A nanobody against a DUF1798 domain-containing protein

A glutamate on one helix of the target, a DUF1798 domain-containing protein from Bacillales, sits among three residues of the starting nanobody's CDR2 loop. All structures and binding outcomes here are computed predictions, and none has been measured.

Target sequence: MHLIEETERLLSVCRECRERHADMREQDREPDFFQEVKPYADLTHAWLDEWTSAVSEWIKVAKPLYVHPHQIESLHDSMKQFIVQSFYPKTGKKRFVLSIHSAEYTLKTILDALRKEGGQ

Starting binder: QVQLVESGGGLVQAGGSLRLSCAVSGRTSSVKVLGWFRQAPGKEREFVATITREAGVALYADSVKGRFTISRDTAKNMVFLQMNSLKIEDTALYYCAVGLNPYKPLSTEEGAYDYWGQGTQVTVSS

Folding the sequences together gives this model.
């Protein structure tokens, strides 16, 4: 799978998390950890881990001007958390939305950098 | 108001492969998850696989893991089930299903799915 496609897939995960959190809050429903949360989180966390490794190696080789390793570390930590948090209506809406927005900004920055390097 | 039509079923020898397709029509922008279930003669309908529409996060029943692959084409409103290394135990009527609730993106329960197809028969012979 290409790194551009992996980055786009993580952006889609962000959209799913935003929709789920809004729906869980509207329904005021408690999730089933083993039947709902764990299956989704395990798979998306694995995608995030694989992407983090691949993009970190890309940064070492391509040395993009506007993408730095600490942004990848911050994104990895934040996204692992909000994927799980998206299932829980008690997670504060403002804090949760800001976390996703920050992650989307970083992912879009990386996507733009990948497209410029691929175009060259 | 979503309609589902499965195709691709048939007779195949054990060890063979089949690809099932499901065309989804109607208010397809409301679809959040797509899945496959199956029912063997004399048994209850069981979960096979599910996939989220946007991100493509997939989950499989243990009995099919590594042999079956669910996929979707959001532009064409299609969901597919690639079935490899088929076993006699895979003989069943296969149903396509879709759910409109984003809160259950990987649900194995029939109740999470709002619309169902009529099914396509898969028969695996020795």
């Amino acid at each position: 799978m290409h790194l551009i496609e992996e980055t786009e897939r993580l952006l889609s995960v962000c959209r799913e998390c935003r929709e789920r959190h809004a729906d869980m809050r509207e329904q005021d429903r408690e999730p089933d950890f083993f039947q709902e949360v764990k299956p989704y989180a395990d798979l998306t966390h694995a995608w995030l881990d694989e992407w983090t490794s691949a993009v970190s190696e890309w940064i070492k080789v391509a040395k993009p001007l506007y993408v730095h390793p600490h942004q990848i570390e911050s994104l990895h930590d934040s996204m692992k958390q909000f994927i799980v948090q998206s299932f829980y209506p008690k997670t504060g809406k403002k804090r949760f939305v800001l976390s996703i927005h920050s992650a989307e900004y970083t992912l879009k920055t990386i996507l733009d950098a990948l497209r410029k390097e691929g175009g060259q | 108001q979503v309609q589902l039509v499965e195709s691709g079923g048939g007779l195949v020898q054990a060890g063979g492969s089949l690809r099932l397709s499901c065309a989804v029509s109607g208010r397809t922008s409301s679809v959040k998850v797509l899945g496959w279930f199956r029912q063997a003669p004399g048994k209850e309908r069981e979960f096979v696989a599910t996939i989220t529409r946007e991100a493509g996060v997939a989950l499989y029943a243990d009995s099919v893991k590594g042999r079956f692959t669910i996929s979707r084409d959001t532009a064409k409103n299609m969901v597919f089930l690639q079935m490899n290394s088929l076993k006699i135990e895979d003989t069943a009527l296969y149903y396509c299903a879709v759910g409109l609730n984003p809160y259950k993106p990987l649900s194995t329960e029939e109740g999470a799915y709002d619309y169902w197809g009529q099914g396509t028969q898969v028969t695996v012979s020795s």

Numbering runs sequentially along each chain and follows no antibody scheme. The glutamate is target E16, met by binder T52, E54 and A55. Binder V57 lies against target Y40, L43, T44 and W47, while K32 in CDR1 forms a salt bridge with target E19. Each trial changes the binder, starting from the best design so far, and is judged against that design.

Trial 1. Is predicted binding to the target enhanced by T52M?

Result: No, greatly diminished. Binder T52 rests against target E16 and hydrogen-bonds to it. With methionine, the binder cannot be placed reliably. The longer side chain has no hydroxyl, so lost bonding, crowding or both may be responsible. T52 stays.

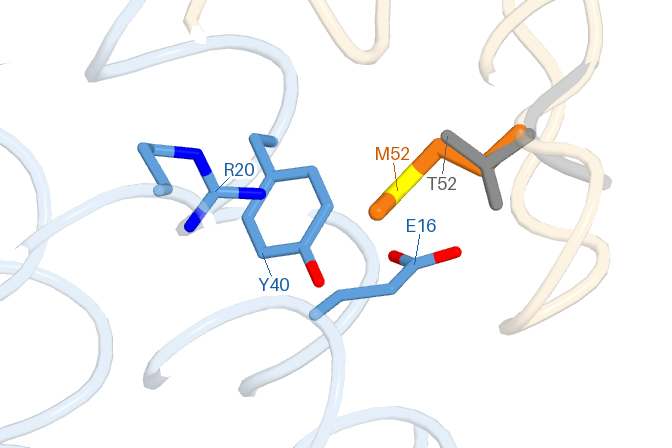
T52M is laid onto the earlier pose, with the old side chain gray, the new one orange and target E16, R20 and Y40 blue. The close-ups each come from a single predicted structure, whose polar contacts are dashed; the text counts only contacts that most of the models share.

Trial 2. Does A55Q/L59M reduce the binder's predicted affinity?

Result: Yes, it seems to decrease sharply. In CDR2, A55 fits against target S12, V13 and E16, and L59 touches target P39. The variant has no dependable binding position. Glutamine may be too large for the alanine's place, though the two changes cannot be separated. Neither is kept.

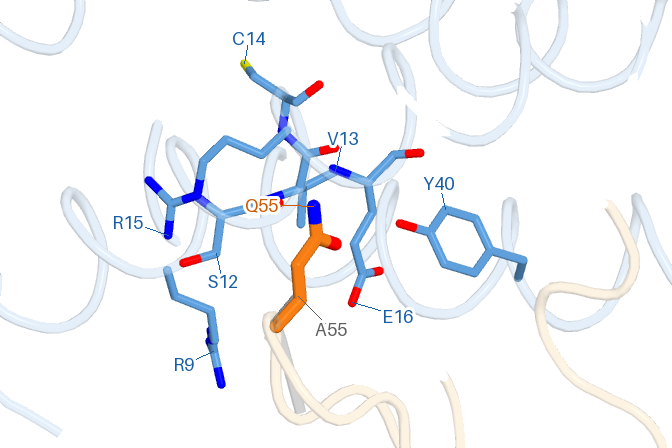
A55Q is laid onto the earlier pose beside target S12, V13 and E16.

Trial 3. Is the binder expected to bind better with E109R?

Result: Yes, better. E109 in CDR3 has no steady contact with the target, whereas arginine forms a salt bridge with target D32, in a loop. A long, positive side chain suits this acidic partner, which probably explains the gain. E109R is carried forward.

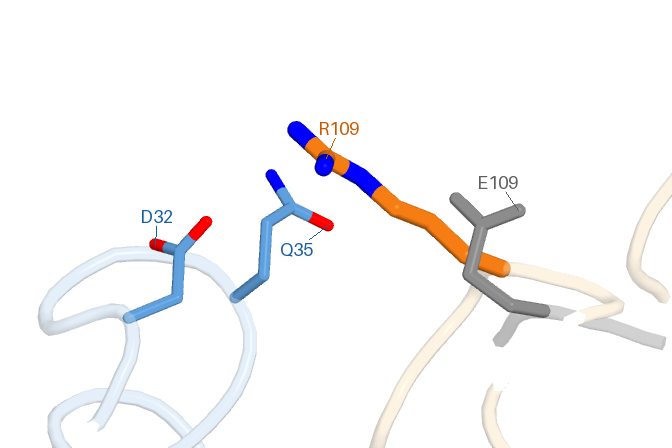
E109R is shown with target D32 and Q35.

Trial 4. Is E54S/N101A predicted to be affinity-enhancing, affinity-reducing or affinity-neutral?

Result: Affinity-enhancing. Serine gives up E54's salt bridge with target R15 but keeps the contact and backbone hydrogen bond with target E16. Position 101 in CDR3 has no steady contact in either form, and binder Y103 loses touch with target M24 and R29. These contacts do not explain the gain, although the salt bridge appears dispensable. Both changes are kept.

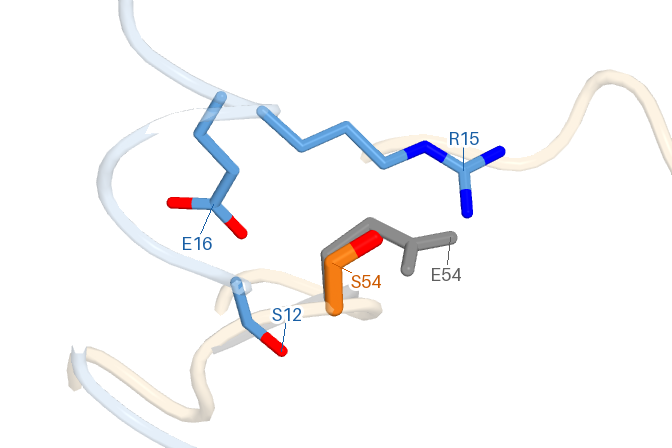
E54S is shown with target S12, R15 and E16.

Trial 5. Is modelled binding enhanced by S54L/P105K?

Result: No, greatly diminished. Binder S54 lies against target E16, and P105 in CDR3 against target E36. No reliable complex emerges for the variant. Leucine may crowd the helix, or losing the rigid proline may loosen CDR3, even though lysine's charge would suit a nearby glutamate. Both changes are dropped.

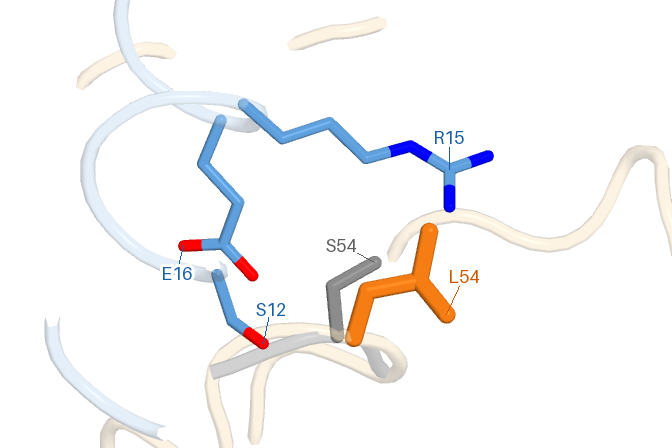
S54L is laid onto the earlier pose near target S12, R15 and E16.

Trial 6. Does V57Y/L106V reduce the computed affinity?

Result: Yes, it seems to fall steeply. Binder V57 meets target Y40, L43 and W47, while L106 in CDR3 also touches Y40. The variant's placement is uncertain. Tyrosine may overfill this hydrophobic patch, and valine may fall short of it. The best design so far is unchanged.

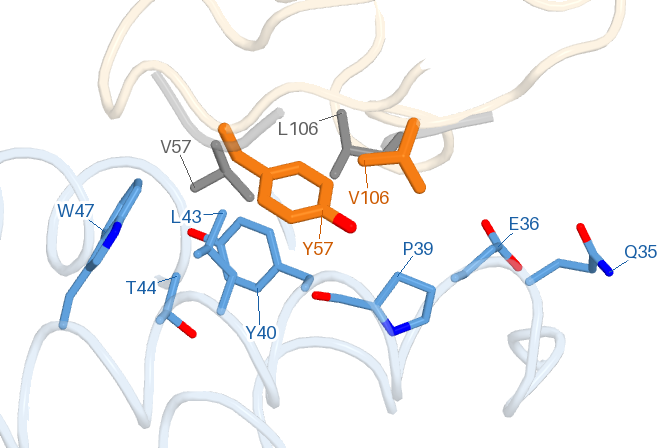
V57Y/L106V is shown with target P39, Y40, L43 and W47.

Trial 7. Is the binder predicted to bind better with V33T/P102A?

Result: Yes, better. P102 in CDR3 only grazes target D23 and Q27, whereas alanine settles against target E19 and D23, with a backbone hydrogen bond to D23. Position 33 in CDR1 makes no steady contact before or after. Binder V57 gains contact with target T44, and binder Y103 with target M24 and Q27, while binder A55 and L59 ease away from target E16 and P39, respectively. Removing the proline ring may let CDR3 sit closer, but V33T could contribute too. Both are carried forward.

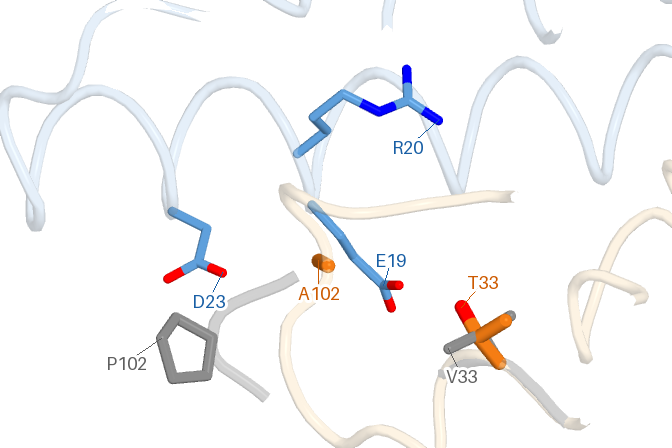
V33T/P102A is shown with target E19, R20 and D23, the old binder laid onto the new pose.

Trial 8. Is the expected effect of L106S affinity-enhancing, affinity-reducing or affinity-neutral?

Result: Strongly affinity-reducing. Leucine covers target P39 and Y40, while serine merely brushes target Q35 and E36. Binder P105 also loses target Y40 and F87, and binder V57 loses target T44, although binder L59 regains P39. A small polar side chain apparently cannot replace leucine against the two rings. L106 stays.

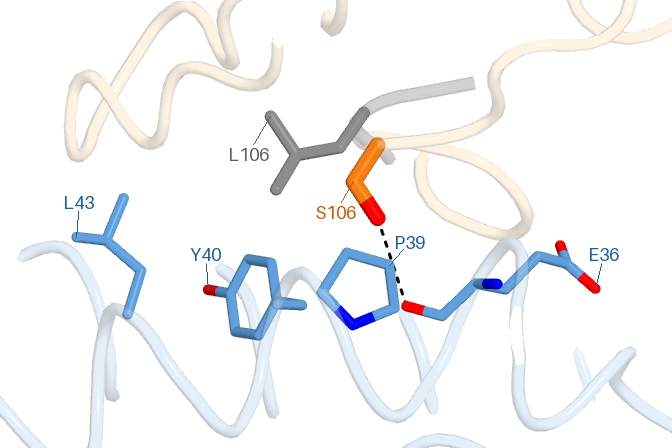
L106S is shown with target E36, P39, Y40 and L43.

Trial 9. Is predicted binding enhanced by S54I/L106E?

Result: No, greatly diminished. Isoleucine touches target S12 and R15 in place of E16, and the backbone hydrogen bond is lost. Glutamate trades leucine's contacts with target P39 and Y40 for a salt bridge with target R29. Binder Y103 shifts from target D23, M24 and Q27 to Y40 and F87, and binder L59 meets target P39. The new contacts seem a poor exchange for the old, though either change could be responsible. Neither is kept.

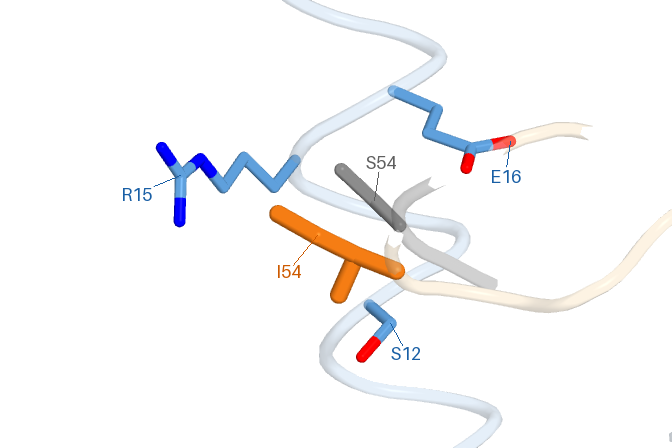
S54I is shown with target S12, R15 and E16.

Trial 10. Does T52V reduce the modelled affinity?

Result: Yes, it seems to decrease greatly. Binder T52 touches target E16 and Y40 and hydrogen-bonds to E16, and the variant finds no convincing position. Valine has nearly threonine's shape, with a methyl replacing the hydroxyl. Together with T52M, this suggests that the hydrogen bond itself matters. T52 is retained.

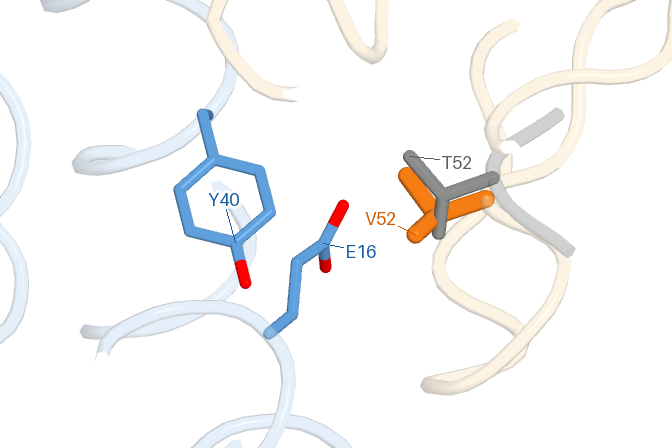
T52V is shown with target E16 and Y40.

Trial 11. Is the binder expected to bind better with L59M/A102N?

Result: No, worse. Methionine makes fuller contact with target P39 than leucine does. Asparagine, however, only skims target D23 and Q27, losing alanine's fit against target E19 and D23 and its backbone hydrogen bond. Binder A55 closes on target E16 again, while binder V57 loses target T44. The losses at position 102 are a plausible cause, but that change is not tested alone. Both are dropped.

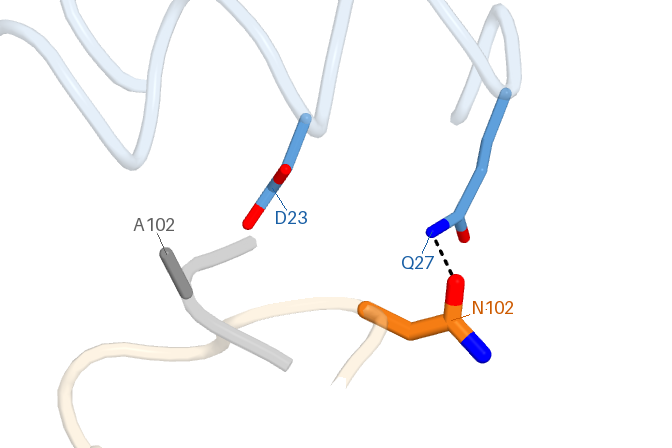
A102N is shown with target D23 and Q27, the old binder laid onto the new pose.

Trial 12. Is L100P computed to be affinity-enhancing, affinity-reducing or affinity-neutral?

Result: Affinity-reducing. Neither residue at this CDR3 position contacts the target steadily. Yet binder A102 no longer rests against target D23, nor binder V57 against target T44, while binder K104 picks up target R29. Proline restricts the backbone and may act indirectly by reshaping the loop. L100 stays.

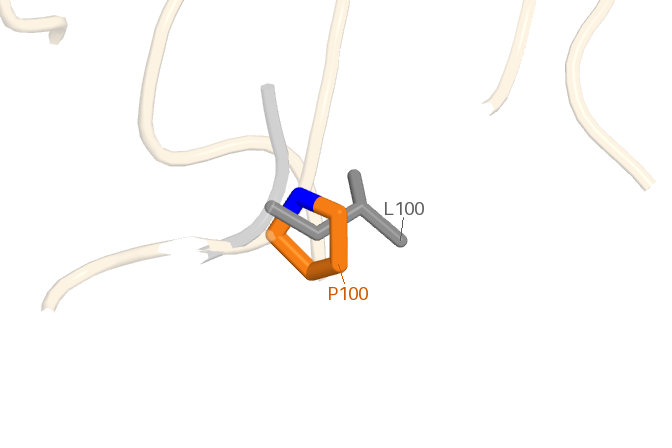
L100P is shown, with no target residue near enough to be drawn.

Trial 13. Is modelled binding enhanced by V57P/L106F?

Result: No, greatly diminished. Binder V57 and L106 together cover target P39, Y40, L43, T44 and W47, and the variant cannot be placed with confidence. Both replacements are nonpolar, so shape seems to matter as well: proline may distort CDR2, or phenylalanine may be too bulky. Neither is kept.

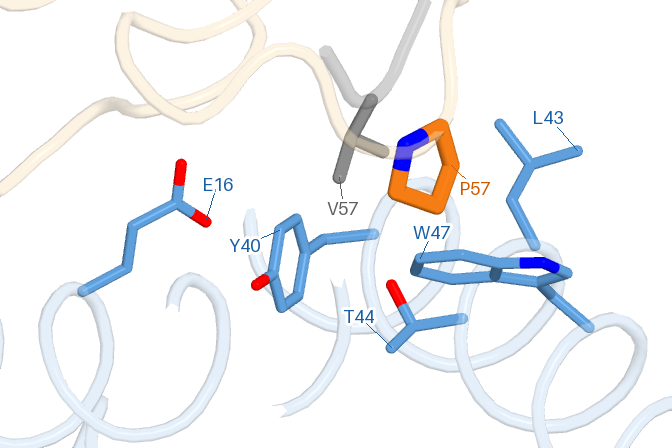
V57P is shown with target Y40, L43, T44 and W47.

Trial 14. Does A55H/V57M reduce the predicted affinity?

Result: Yes, it seems to drop sharply. Binder A55 nestles against target S12 and V13, with a backbone hydrogen bond to target E16, while binder V57 occupies the hydrophobic patch. The variant yields no trustworthy complex. Both side chains grow, so crowding is plausible, as with A55Q and V57Y. The best design so far stands.

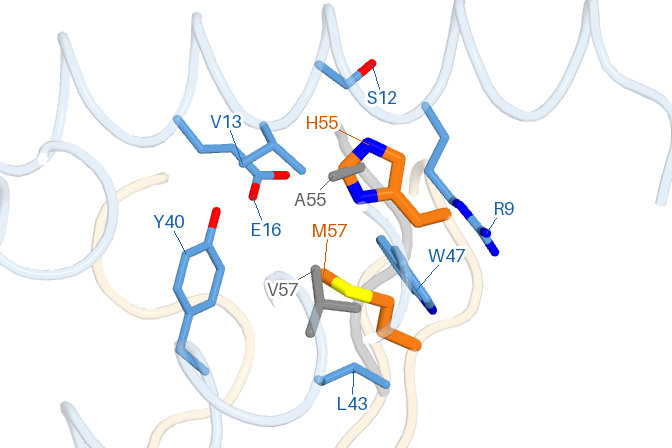
A55H/V57M is shown with target S12, V13, E16, Y40, L43 and W47.

Trial 15. Is the binder predicted to bind better with A102E?

Result: No, far worse. Glutamate keeps alanine's contact and backbone hydrogen bond with target D23 but loses target E19. It also brings a negative charge near these two acidic residues, making repulsion a likely cause. A102 stays.

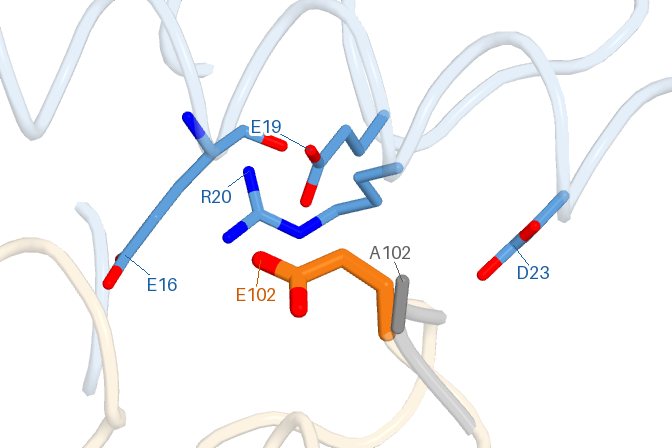
A102E is shown with target E16, E19, R20 and D23.

The best design overall comes from trial 7 and carries V33T/E54S/N101A/P102A/E109R. It is predicted to bind far better than the starting binder, and its interface is modelled with confidence.

Final binder: QVQLVESGGGLVQAGGSLRLSCAVSGRTSSVKTLGWFRQAPGKEREFVATITRSAGVALYADSVKGRFTISRDTAKNMVFLQMNSLKIEDTALYYCAVGLAAYKPLSTREGAYDYWGQGTQVTVSS

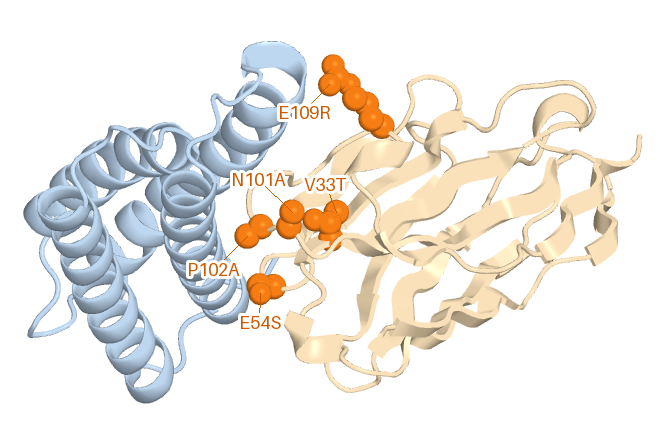
The final complex shows the target in pale blue and the binder in pale orange, with side chains that differ from the start as orange spheres.

Around target E16, the predictions favor small binder residues: threonine with its hydroxyl at 52, serine at 54 and alanine at 55. Around target Y40, they favor the nonpolar fit of binder V57, P105 and L106. The evidence is clearest at 52 and 106, since the others change only in pairs.

Along target E19 and D23, the favored binder offers a positive K32 and a small A102, with the aromatic Y103 reaching on to target M24, Q27 and R29, though K32 and Y103 are never varied. Arginine at binder position 109 adds a charged partner for target D32.

In the binder, the predictions argue against removing the hydroxyl at 52, adding bulk at 54, 55 or 57, putting proline at 100, placing an acid at 102, or making 106 polar.